The target is a thioesterase domain-containing protein from Corynebacterium, and its sequence may be one domain of a longer protein.

Target sequence: MSTEDNTNTSAQVHTTRIPVRWSDFDRFNHLNNVSYIEVAQEARTAFAQDEFAARGLPIPAVFVRRTEVDYFRPILPDTTAVEIDTTVVQIGTTSFTTHQSIKDRNGTVCCTVDCVQIAVDLATSSPRAITKHELGVLTQVADSAVINEATSADDSAEASADD

Starting binder, a 72-residue minibinder: NDDDDFVIRSLRFWYDDDDKAYIAVLIVTDPNGNVLILKGTKDAPRPSPDADEIAAEFLRAFLAAIEAKKRQ

Every structure and every verdict below is a prediction model's opinion of the interface, computed and never measured at the bench.

## Leu11Pro/Ala55Arg

What happens if a strand residue becomes proline while a small helix residue becomes a large, charged one? The binder's Leu11 sits on its first strand, where its backbone hydrogen-bonds with the target's Val69 and its side chain rests against that same valine. Ala55, on the binder's helix, only grazes the target's Ile37. The mutant carries Leu11Pro and Ala55Arg together.

It is a far poorer predicted binder than the starting design, which remains the incumbent. The model no longer finds a placement it trusts, so there are no new contacts to read. Proline has no backbone N-H to offer a strand pairing, which probably hurts, but the arginine arrives at the same time and the blame can't be divided.

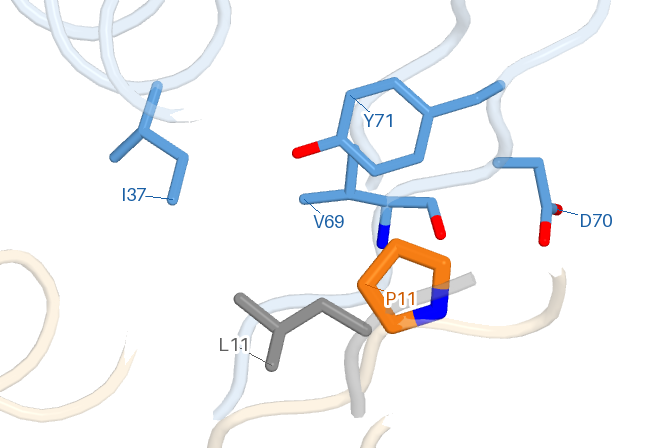
Leu11Pro laid onto the incumbent's pose, near the target's Ile37, Val69, Asp70 and Tyr71, with the old side chain gray, the new one orange and the target blue. The close-ups each come from a single predicted structure, whose polar contacts are dashed; the text counts only contacts that most of the models share.

## Leu11Glu/Ala51Phe/Asp52His

Suppose position 11 keeps an ordinary backbone but takes a charge: is that gentler? Here Leu11Glu joins two helix edits, Ala51Phe and Asp52His. In the incumbent, the binder's Leu11 pairs with and covers the target's Val69, Ala51 lies against Val64, and Asp52 touches Gln41 and forms a salt bridge with Arg44.

The mutant is again a far poorer predicted binder, and the incumbent stands. Its position on the target can't be predicted with confidence. Glutamate puts a charge where leucine met a greasy valine, a likely handicap, though a bulky phenylalanine and the loss of aspartate's negative charge may contribute too.

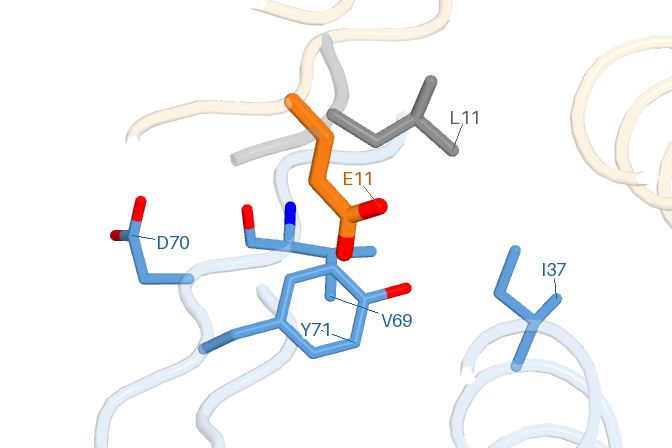
Leu11Glu laid onto the incumbent's pose, beside the target's Ile37, Val69, Asp70 and Tyr71.

## Ala55Tyr

Can one small helix residue matter if it hardly meets the target? The binder's Ala55 makes only slight contact with the target's Ile37. This mutant has a single edit, Ala55Tyr, so whatever follows belongs to it.

The answer is yes: it is a far poorer predicted binder, and the starting design is still the incumbent. No trustworthy arrangement of the two proteins emerges. The likeliest reason is size, since tyrosine is much larger than alanine and may not fit where the helix runs close to the target.

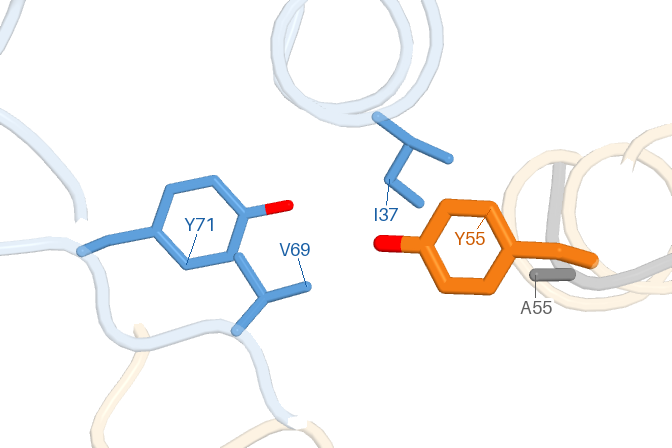
Ala55Tyr laid onto the incumbent's pose, with the target's Ile37, Val69 and Tyr71.

## Phe13Asn/Ala51Gly/Ala56Ile

What if an aromatic strand residue turns polar while the helix loses a methyl group at one place and gains bulk at another? The binder's Phe13 pairs through its backbone with the target's Thr67 and also lies against it. Ala51 touches Val64, and Ala56 just brushes Val34. The edits are Phe13Asn, Ala51Gly and Ala56Ile.

Together they make a far poorer predicted binder, and nothing is carried forward. The model can't settle on a pose. Asparagine is smaller and more polar than phenylalanine, and glycine tends to loosen helices; either could be responsible, or the larger isoleucine could.

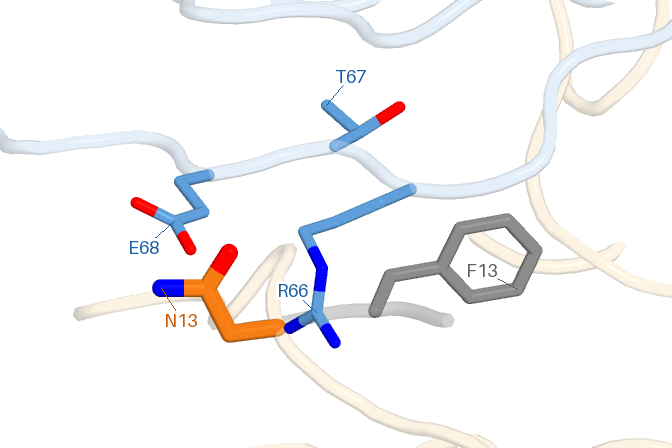
Phe13Asn laid onto the incumbent's pose, with the target's Arg66, Thr67 and Glu68.

## Arg46Ala

Should a side chain that makes a hydrogen bond be left alone? The binder's Arg46, in the loop before the helix, reaches the backbone of the target's Thr124 with its side chain. The only edit is Arg46Ala, which removes that reach.

The mutant is a far better predicted binder, and it becomes the incumbent, so Ala46 is carried forward. The new alanine has no lasting contact with the target. Elsewhere, the binder's Arg12 adds a salt bridge with the target's Glu68. Perhaps holding a long, flexible, charged side chain in place cost more than its one hydrogen bond returned.

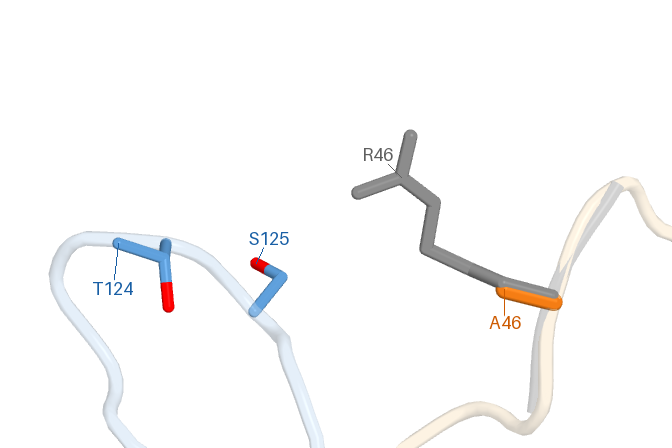
Arg46Ala, with the target's Thr124 and Ser125.

## Leu11Glu/Tyr15Asn

Would the improved incumbent tolerate a charge at position 11? Leu11Glu returns, this time with Tyr15Asn. Both old residues lie on the binder's first strand: Leu11 pairs with the target's Val69 and covers it, while Tyr15 pairs through its backbone with Arg65.

The mutant is a far poorer predicted binder, so the Ala46 design remains the incumbent. Once more the model gives no reliable pose. A charged residue facing Val69 is a plausible cause, and this is the second failure that includes it, but each time it had company.

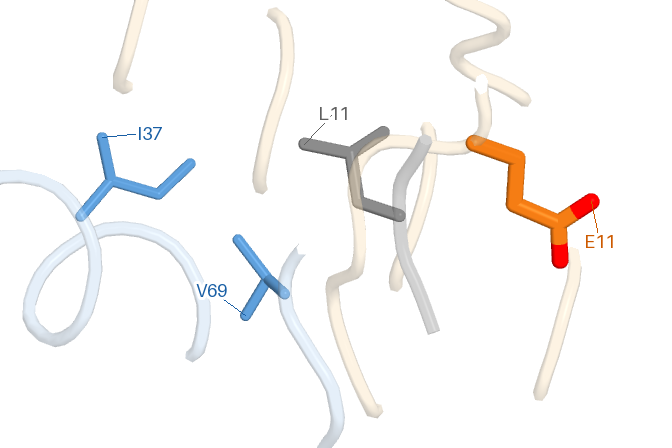
Leu11Glu laid onto the incumbent's pose, with the target's Ile37 and Val69.

## Phe13Tyr/Tyr15Phe

What if two aromatic residues on the same strand effectively trade places, one gaining a hydroxyl and the other losing it? The edits are Phe13Tyr and Tyr15Phe. Before them, the binder's Phe13 pairs with and lies against the target's Thr67, and Tyr15 pairs with Arg65.

Mild as the swap looks, it gives a far poorer predicted binder, and the incumbent keeps its place. Both backbone pairings survive, and Tyr13 even adds a side-chain hydrogen bond to Thr67. The one recorded loss is at the binder's Leu11, which no longer rests on Val69. These contacts don't account for so large a drop.

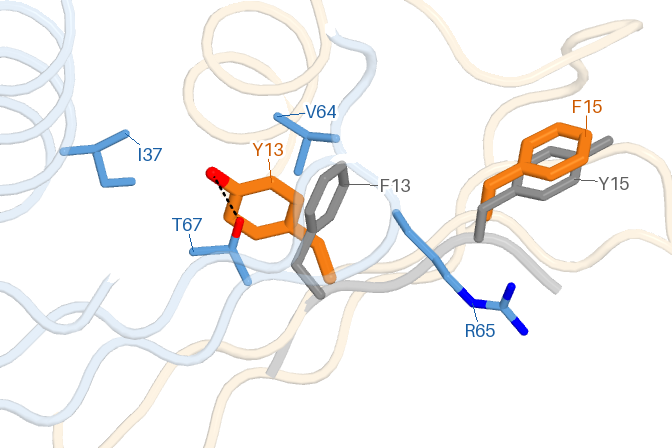
Phe13Tyr and Tyr15Phe, with the target's Ile37, Val64, Arg65 and Thr67.

## Asp30Ala/Pro47Leu

Can a loop contact be broadened? The binder's Pro47 lies against the target's Phe63. Asp30, on the second strand, has no lasting contact with the target. The mutant combines Asp30Ala with Pro47Leu.

It is a better predicted binder and becomes the incumbent, carrying Ala30 and Leu47 forward with Ala46. Leu47 now touches Phe63, Arg65 and Ile118 of the target. There is a price: the binder's Tyr22 gives up a hydrogen bond to the backbone of Val64. Leucine's longer, flexible nonpolar side chain probably suits this greasy patch, although Ala30 came along and its share is unknown.

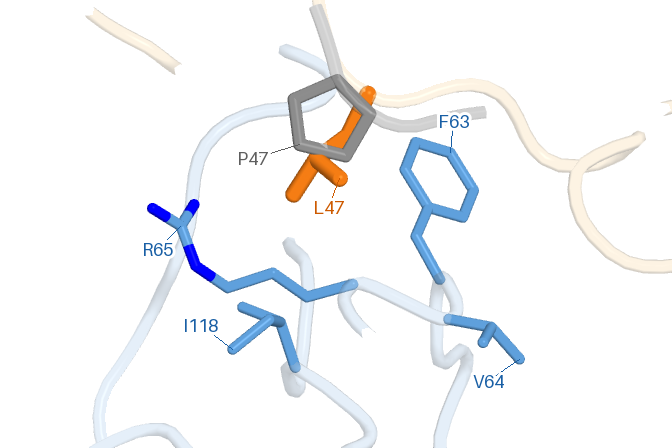
Pro47Leu, with the target's Phe63, Val64, Arg65 and Ile118.

## Ile8Ser/Tyr15Asp/Lys70Tyr

What do three scattered changes in polarity do? The binder's Ile8, at the start of the first strand, rests on the target's Asn33 and Tyr71. Tyr15 pairs with Arg65. Lys70, near the end of the helix, sits close to Arg27, positive beside positive. The edits are Ile8Ser, Tyr15Asp and Lys70Tyr.

The result is a far poorer predicted binder, and the incumbent is unchanged. The predicted pose is too uncertain to read. Removing a like-charge clash at Lys70 evidently isn't enough to save the mutant. Serine's small, polar side chain would cover Tyr71 less well than isoleucine, one possible reason among three edits.

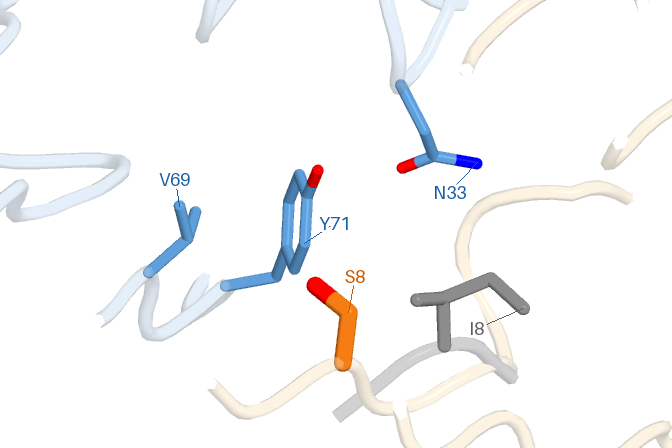
Ile8Ser laid onto the incumbent's pose, with the target's Asn33, Val69 and Tyr71.

## Arg9Ala/Leu63Val

If a residue holds the target only through its backbone, does its side chain matter? The binder's Arg9 is such a case, pairing with the target's Tyr71. The mutant has Arg9Ala plus Leu63Val, a trim on the helix where Leu63 lightly meets Asn33 and Val34.

It is about as good a predicted binder as the incumbent, which is retained. Ala9 keeps the pairing with Tyr71, as expected if the backbone does the work there. Val63 still grazes Asn33. Oddly, the binder's Arg60 loses its contact with Val34 and its salt bridge with Glu38, and the verdict hardly moves.

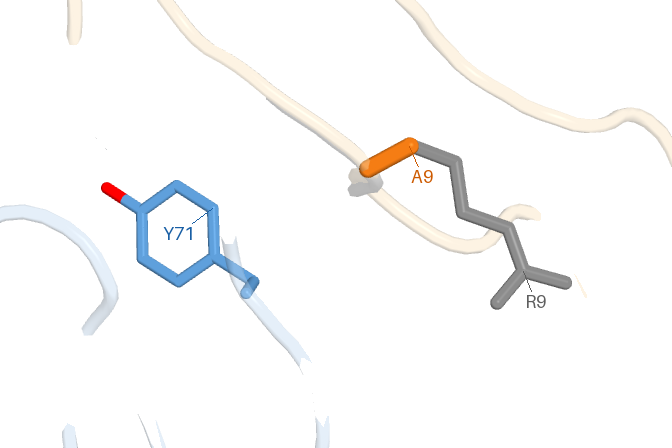
Arg9Ala, with the target's Tyr71.

## Asp3Pro/Leu47Pro

What if position 47 goes back to proline? Leu47 of the binder now spans the target's Phe63, Arg65 and Ile118. The mutant restores Pro47 through Leu47Pro and adds Asp3Pro, in a loop without lasting target contact.

It is a poorer predicted binder, so Leu47 stays in the incumbent. Pro47 touches only Phe63, while the binder's Tyr22 regains its hydrogen bond to the backbone of Val64. The regained bond doesn't make up the difference. Less nonpolar coverage is the probable reason, with the caveat that Asp3Pro was changed too.

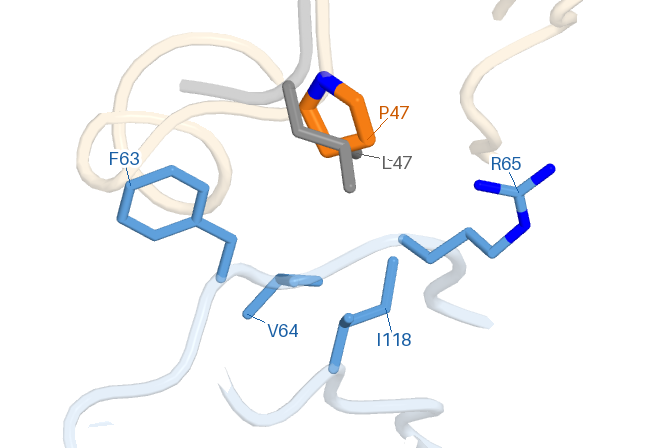
Leu47Pro, with the target's Phe63, Val64, Arg65 and Ile118.

## Arg12Tyr/Ala56Val

Can an aromatic ring stand in for a positive charge? The binder's Arg12 lies against the target's Glu68, forms salt bridges with Glu68 and Asp70, and hydrogen-bonds to the backbone of Val69. Arg12Tyr is paired with Ala56Val, at a helix position that just meets Val34 and Ile37.

The mutant is a far poorer predicted binder, and the incumbent survives. Tyr12 still touches Glu68, but the salt bridges and the bond to Val69 are gone. Val56 sits more firmly on Val34 and Ile37, and the binder's Ser10 gains a hydrogen bond to Asp70. The likely trouble is tyrosine's lack of positive charge beside two acidic residues.

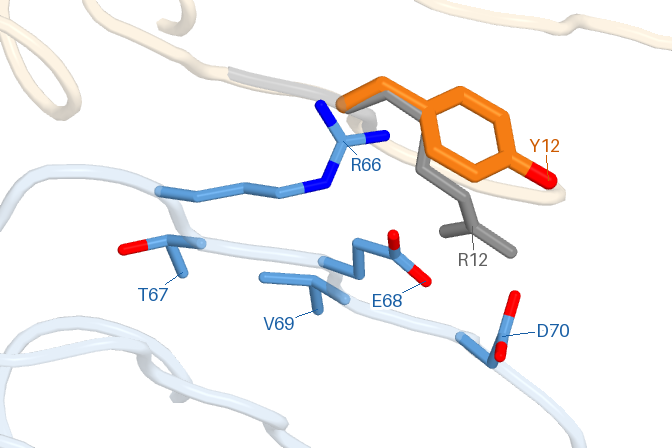
Arg12Tyr, with the target's Arg66, Thr67, Glu68, Val69 and Asp70.

## Arg9Leu/Phe13Met/Asp52Glu

Is a negative charge at position 52 enough, whatever its length? Asp52Glu keeps the charge that faces the target's Arg44, on a side chain that also touches Gln41. With it come Arg9Leu, where the backbone pairs with Tyr71, and Phe13Met, where phenylalanine pairs with and covers Thr67.

This is a far poorer predicted binder, and none of the edits is kept. The model has no settled view of where the mutant sits. Glutamate is longer than aspartate and methionine isn't aromatic, so either may fit badly, but the trio can't be untangled.

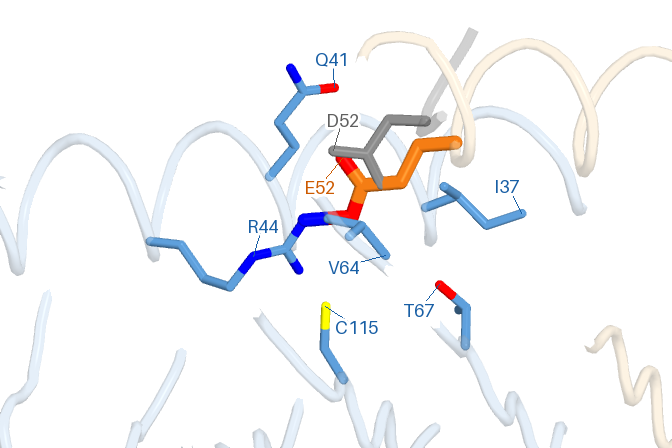
Asp52Glu, with the target's Ile37, Gln41, Arg44, Val64, Thr67 and Cys115.

## Ile8Leu/Glu53Gln

How particular is position 8 about the shape of its nonpolar side chain? The binder's Ile8 rests on the target's Asn33 and Tyr71. Ile8Leu is joined by Glu53Gln, which removes a charge from a helix residue with no lasting target contact.

The mutant and the incumbent are nearly level as predicted binders, so the incumbent is kept. Leu8 touches the same two residues, and Gln53, like its predecessor, touches none. The simplest reading is that leucine and isoleucine are similar in size and greasiness, so little changes.

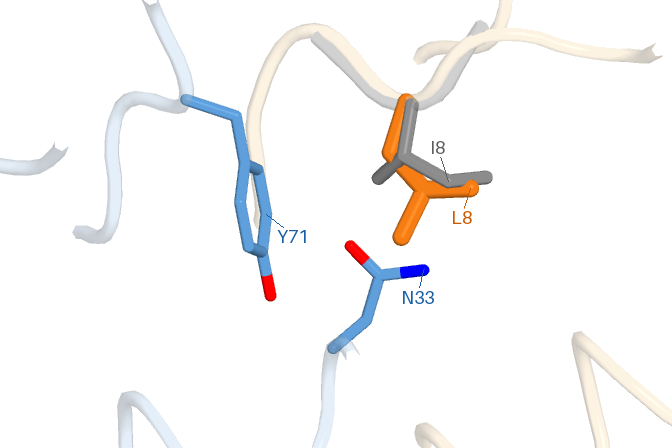
Ile8Leu, with the target's Asn33 and Tyr71.

## Pro49Met

Would a longer, more flexible side chain gain ground in the loop, as leucine seemed to at position 47? The binder's Pro49 rests against the target's Phe63. Pro49Met is the only edit.

It makes a far poorer predicted binder, and the incumbent retains Pro49. The whole binder moves in the predicted complex, and Met49 ends up without lasting target contact. Since nothing else was changed, the edit is responsible. Proline is rigid and methionine is not, so the loop may lose a shape that helps to position the binder.

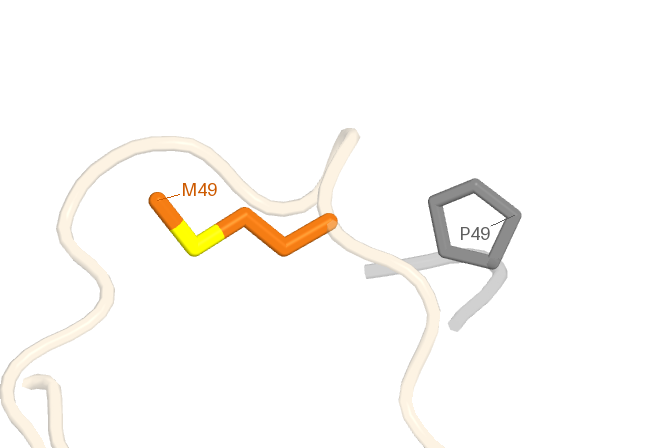
Pro49Met, with the old binder laid onto the new pose and no target residue close enough to be drawn.

## Ile8Val/Ala56Val/Leu59Met

What if three nonpolar residues are resized at once? The binder's Ile8 rests on the target's Asn33 and Tyr71; Ala56 slightly meets Val34 and Ile37; Leu59, on the same helix, covers Asn33 and Val34. The edits are Ile8Val, Ala56Val and Leu59Met.

The mutant is a better predicted binder and becomes the incumbent, carrying all three forward. Val8 keeps both of its contacts. Val56 settles more fully on Val34 and Ile37, and Met59 adds Ile37 and Tyr71 to its old partners. Fuller nonpolar coverage probably helps, though the three contributions can't be separated. Val56 also appeared in the failed mutant with Tyr12, so it isn't harmful in every setting.

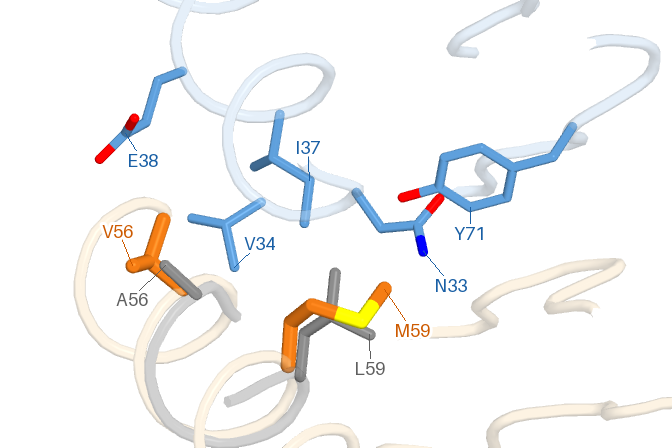
Leu59Met and Ala56Val, with the target's Asn33, Val34, Ile37, Glu38 and Tyr71.

## Arg60Met

If methionine fits at 59, does it also fit next door? The binder's Arg60 lies against the target's Val34 and forms a salt bridge with Glu38. Arg60Met, alone, keeps much of the length but drops the charge.

It is a far poorer predicted binder, and Arg60 stays in the incumbent. The pose shifts, leaving Met60 with no lasting contact. Losing the positive charge opposite Glu38 is the likely reason, though an earlier mutant lost this salt bridge and held level, so the bridge alone may not explain everything.

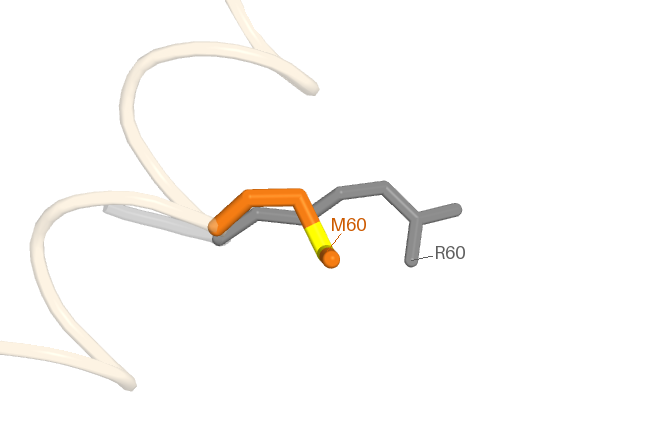
Arg60Met, with the old binder laid onto the new pose and no target residue close enough to be drawn.

## Arg9Tyr/Met59Leu/Arg60Leu

What if leucine takes both helix positions, 59 and 60, while position 9 turns aromatic? In the incumbent, the binder's Met59 covers the target's Asn33, Val34, Ile37 and Tyr71, Arg60 engages Val34 and Glu38, and Arg9 pairs through its backbone with Tyr71. The edits are Arg9Tyr, Met59Leu and Arg60Leu.

The mutant is a poorer predicted binder, and the incumbent holds. Tyr9 keeps the backbone pairing. Leu59 retreats to Asn33 and Val34, and Leu60 keeps Val34 but has no charge for Glu38. Reduced coverage and the missing charge both fit the decline, in unknown proportion.

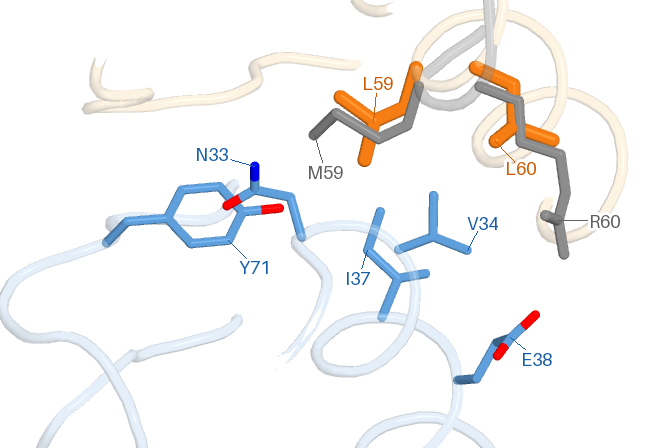
Met59Leu and Arg60Leu, with the target's Asn33, Val34, Ile37, Glu38 and Tyr71.

## Leu11Asp/Asp52Ser/Leu63Ala

Does a shorter acid do any better at position 11? Leu11Asp comes with Asp52Ser and Leu63Ala. The binder's Leu11 pairs with and covers the target's Val69, Asp52 touches Gln41 and bridges to Arg44, and Leu63 lies against Asn33.

The mutant is a far poorer predicted binder, and the incumbent is untouched. No dependable pose comes back. Aspartate is charged where Val69 offers a nonpolar surface, serine can't replace the charge facing Arg44, and alanine covers less than leucine; any of these may matter.

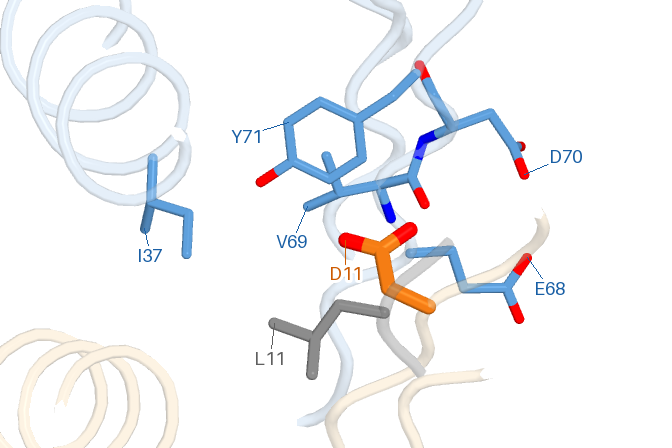
Leu11Asp laid onto the incumbent's pose, with the target's Ile37, Glu68, Val69, Asp70 and Tyr71.

## What this target wants from a binder

The overall best is the mutant that brought in Val8, Val56 and Met59 on top of Ala46, Ala30 and Leu47. It is a far better predicted binder than the starting design.

Final binder sequence: NDDDDFVVRSLRFWYDDDDKAYIAVLIVTAPNGNVLILKGTKDAPALSPDADEIAVEFMRAFLAAIEAKKRQ

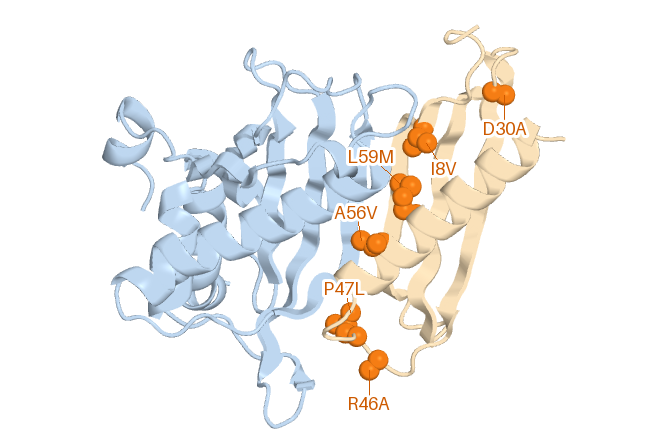
The whole final complex, target pale blue and binder pale orange, with the side chains that differ from the start as orange spheres.

What do the predictions favor? First, an intact first strand that pairs with the target from Arg65 to Tyr71. At position 11 they favor a nonpolar residue over Val69: proline, glutamate and aspartate all appear only in failures, though always with other edits. Phe13 and Tyr15 are best left alone, since even exchanging their aromatic identities fails. Position 8 wants a nonpolar side chain, and valine, isoleucine and leucine all seem workable. Position 9 holds on through its backbone, so its side chain looks more negotiable.

Charge should match charge. Arg12 faces Glu68 and Asp70, Arg60 faces Glu38, and Asp52 faces Arg44. Losing Arg60 to methionine is damaging by itself; the evidence at 12 and 52 is suggestive, because other edits came along.

On the helix, position 55 should stay small, as tyrosine alone shows. Positions 56 and 59 favor moderate nonpolar side chains, here valine and methionine, that cover Val34 and Ile37. In the loop, leucine at 47 appears to suit Phe63 and Ile118, Pro49 should be kept, and alanine at 46 is preferred to arginine despite the lost hydrogen bond.

What is best avoided? Charges against Val69, bulk at position 55, and flexibility in place of Pro49. Counting contacts is also a poor guide: one mutant kept nearly all of its contacts and fell far, while another lost a salt bridge and held level.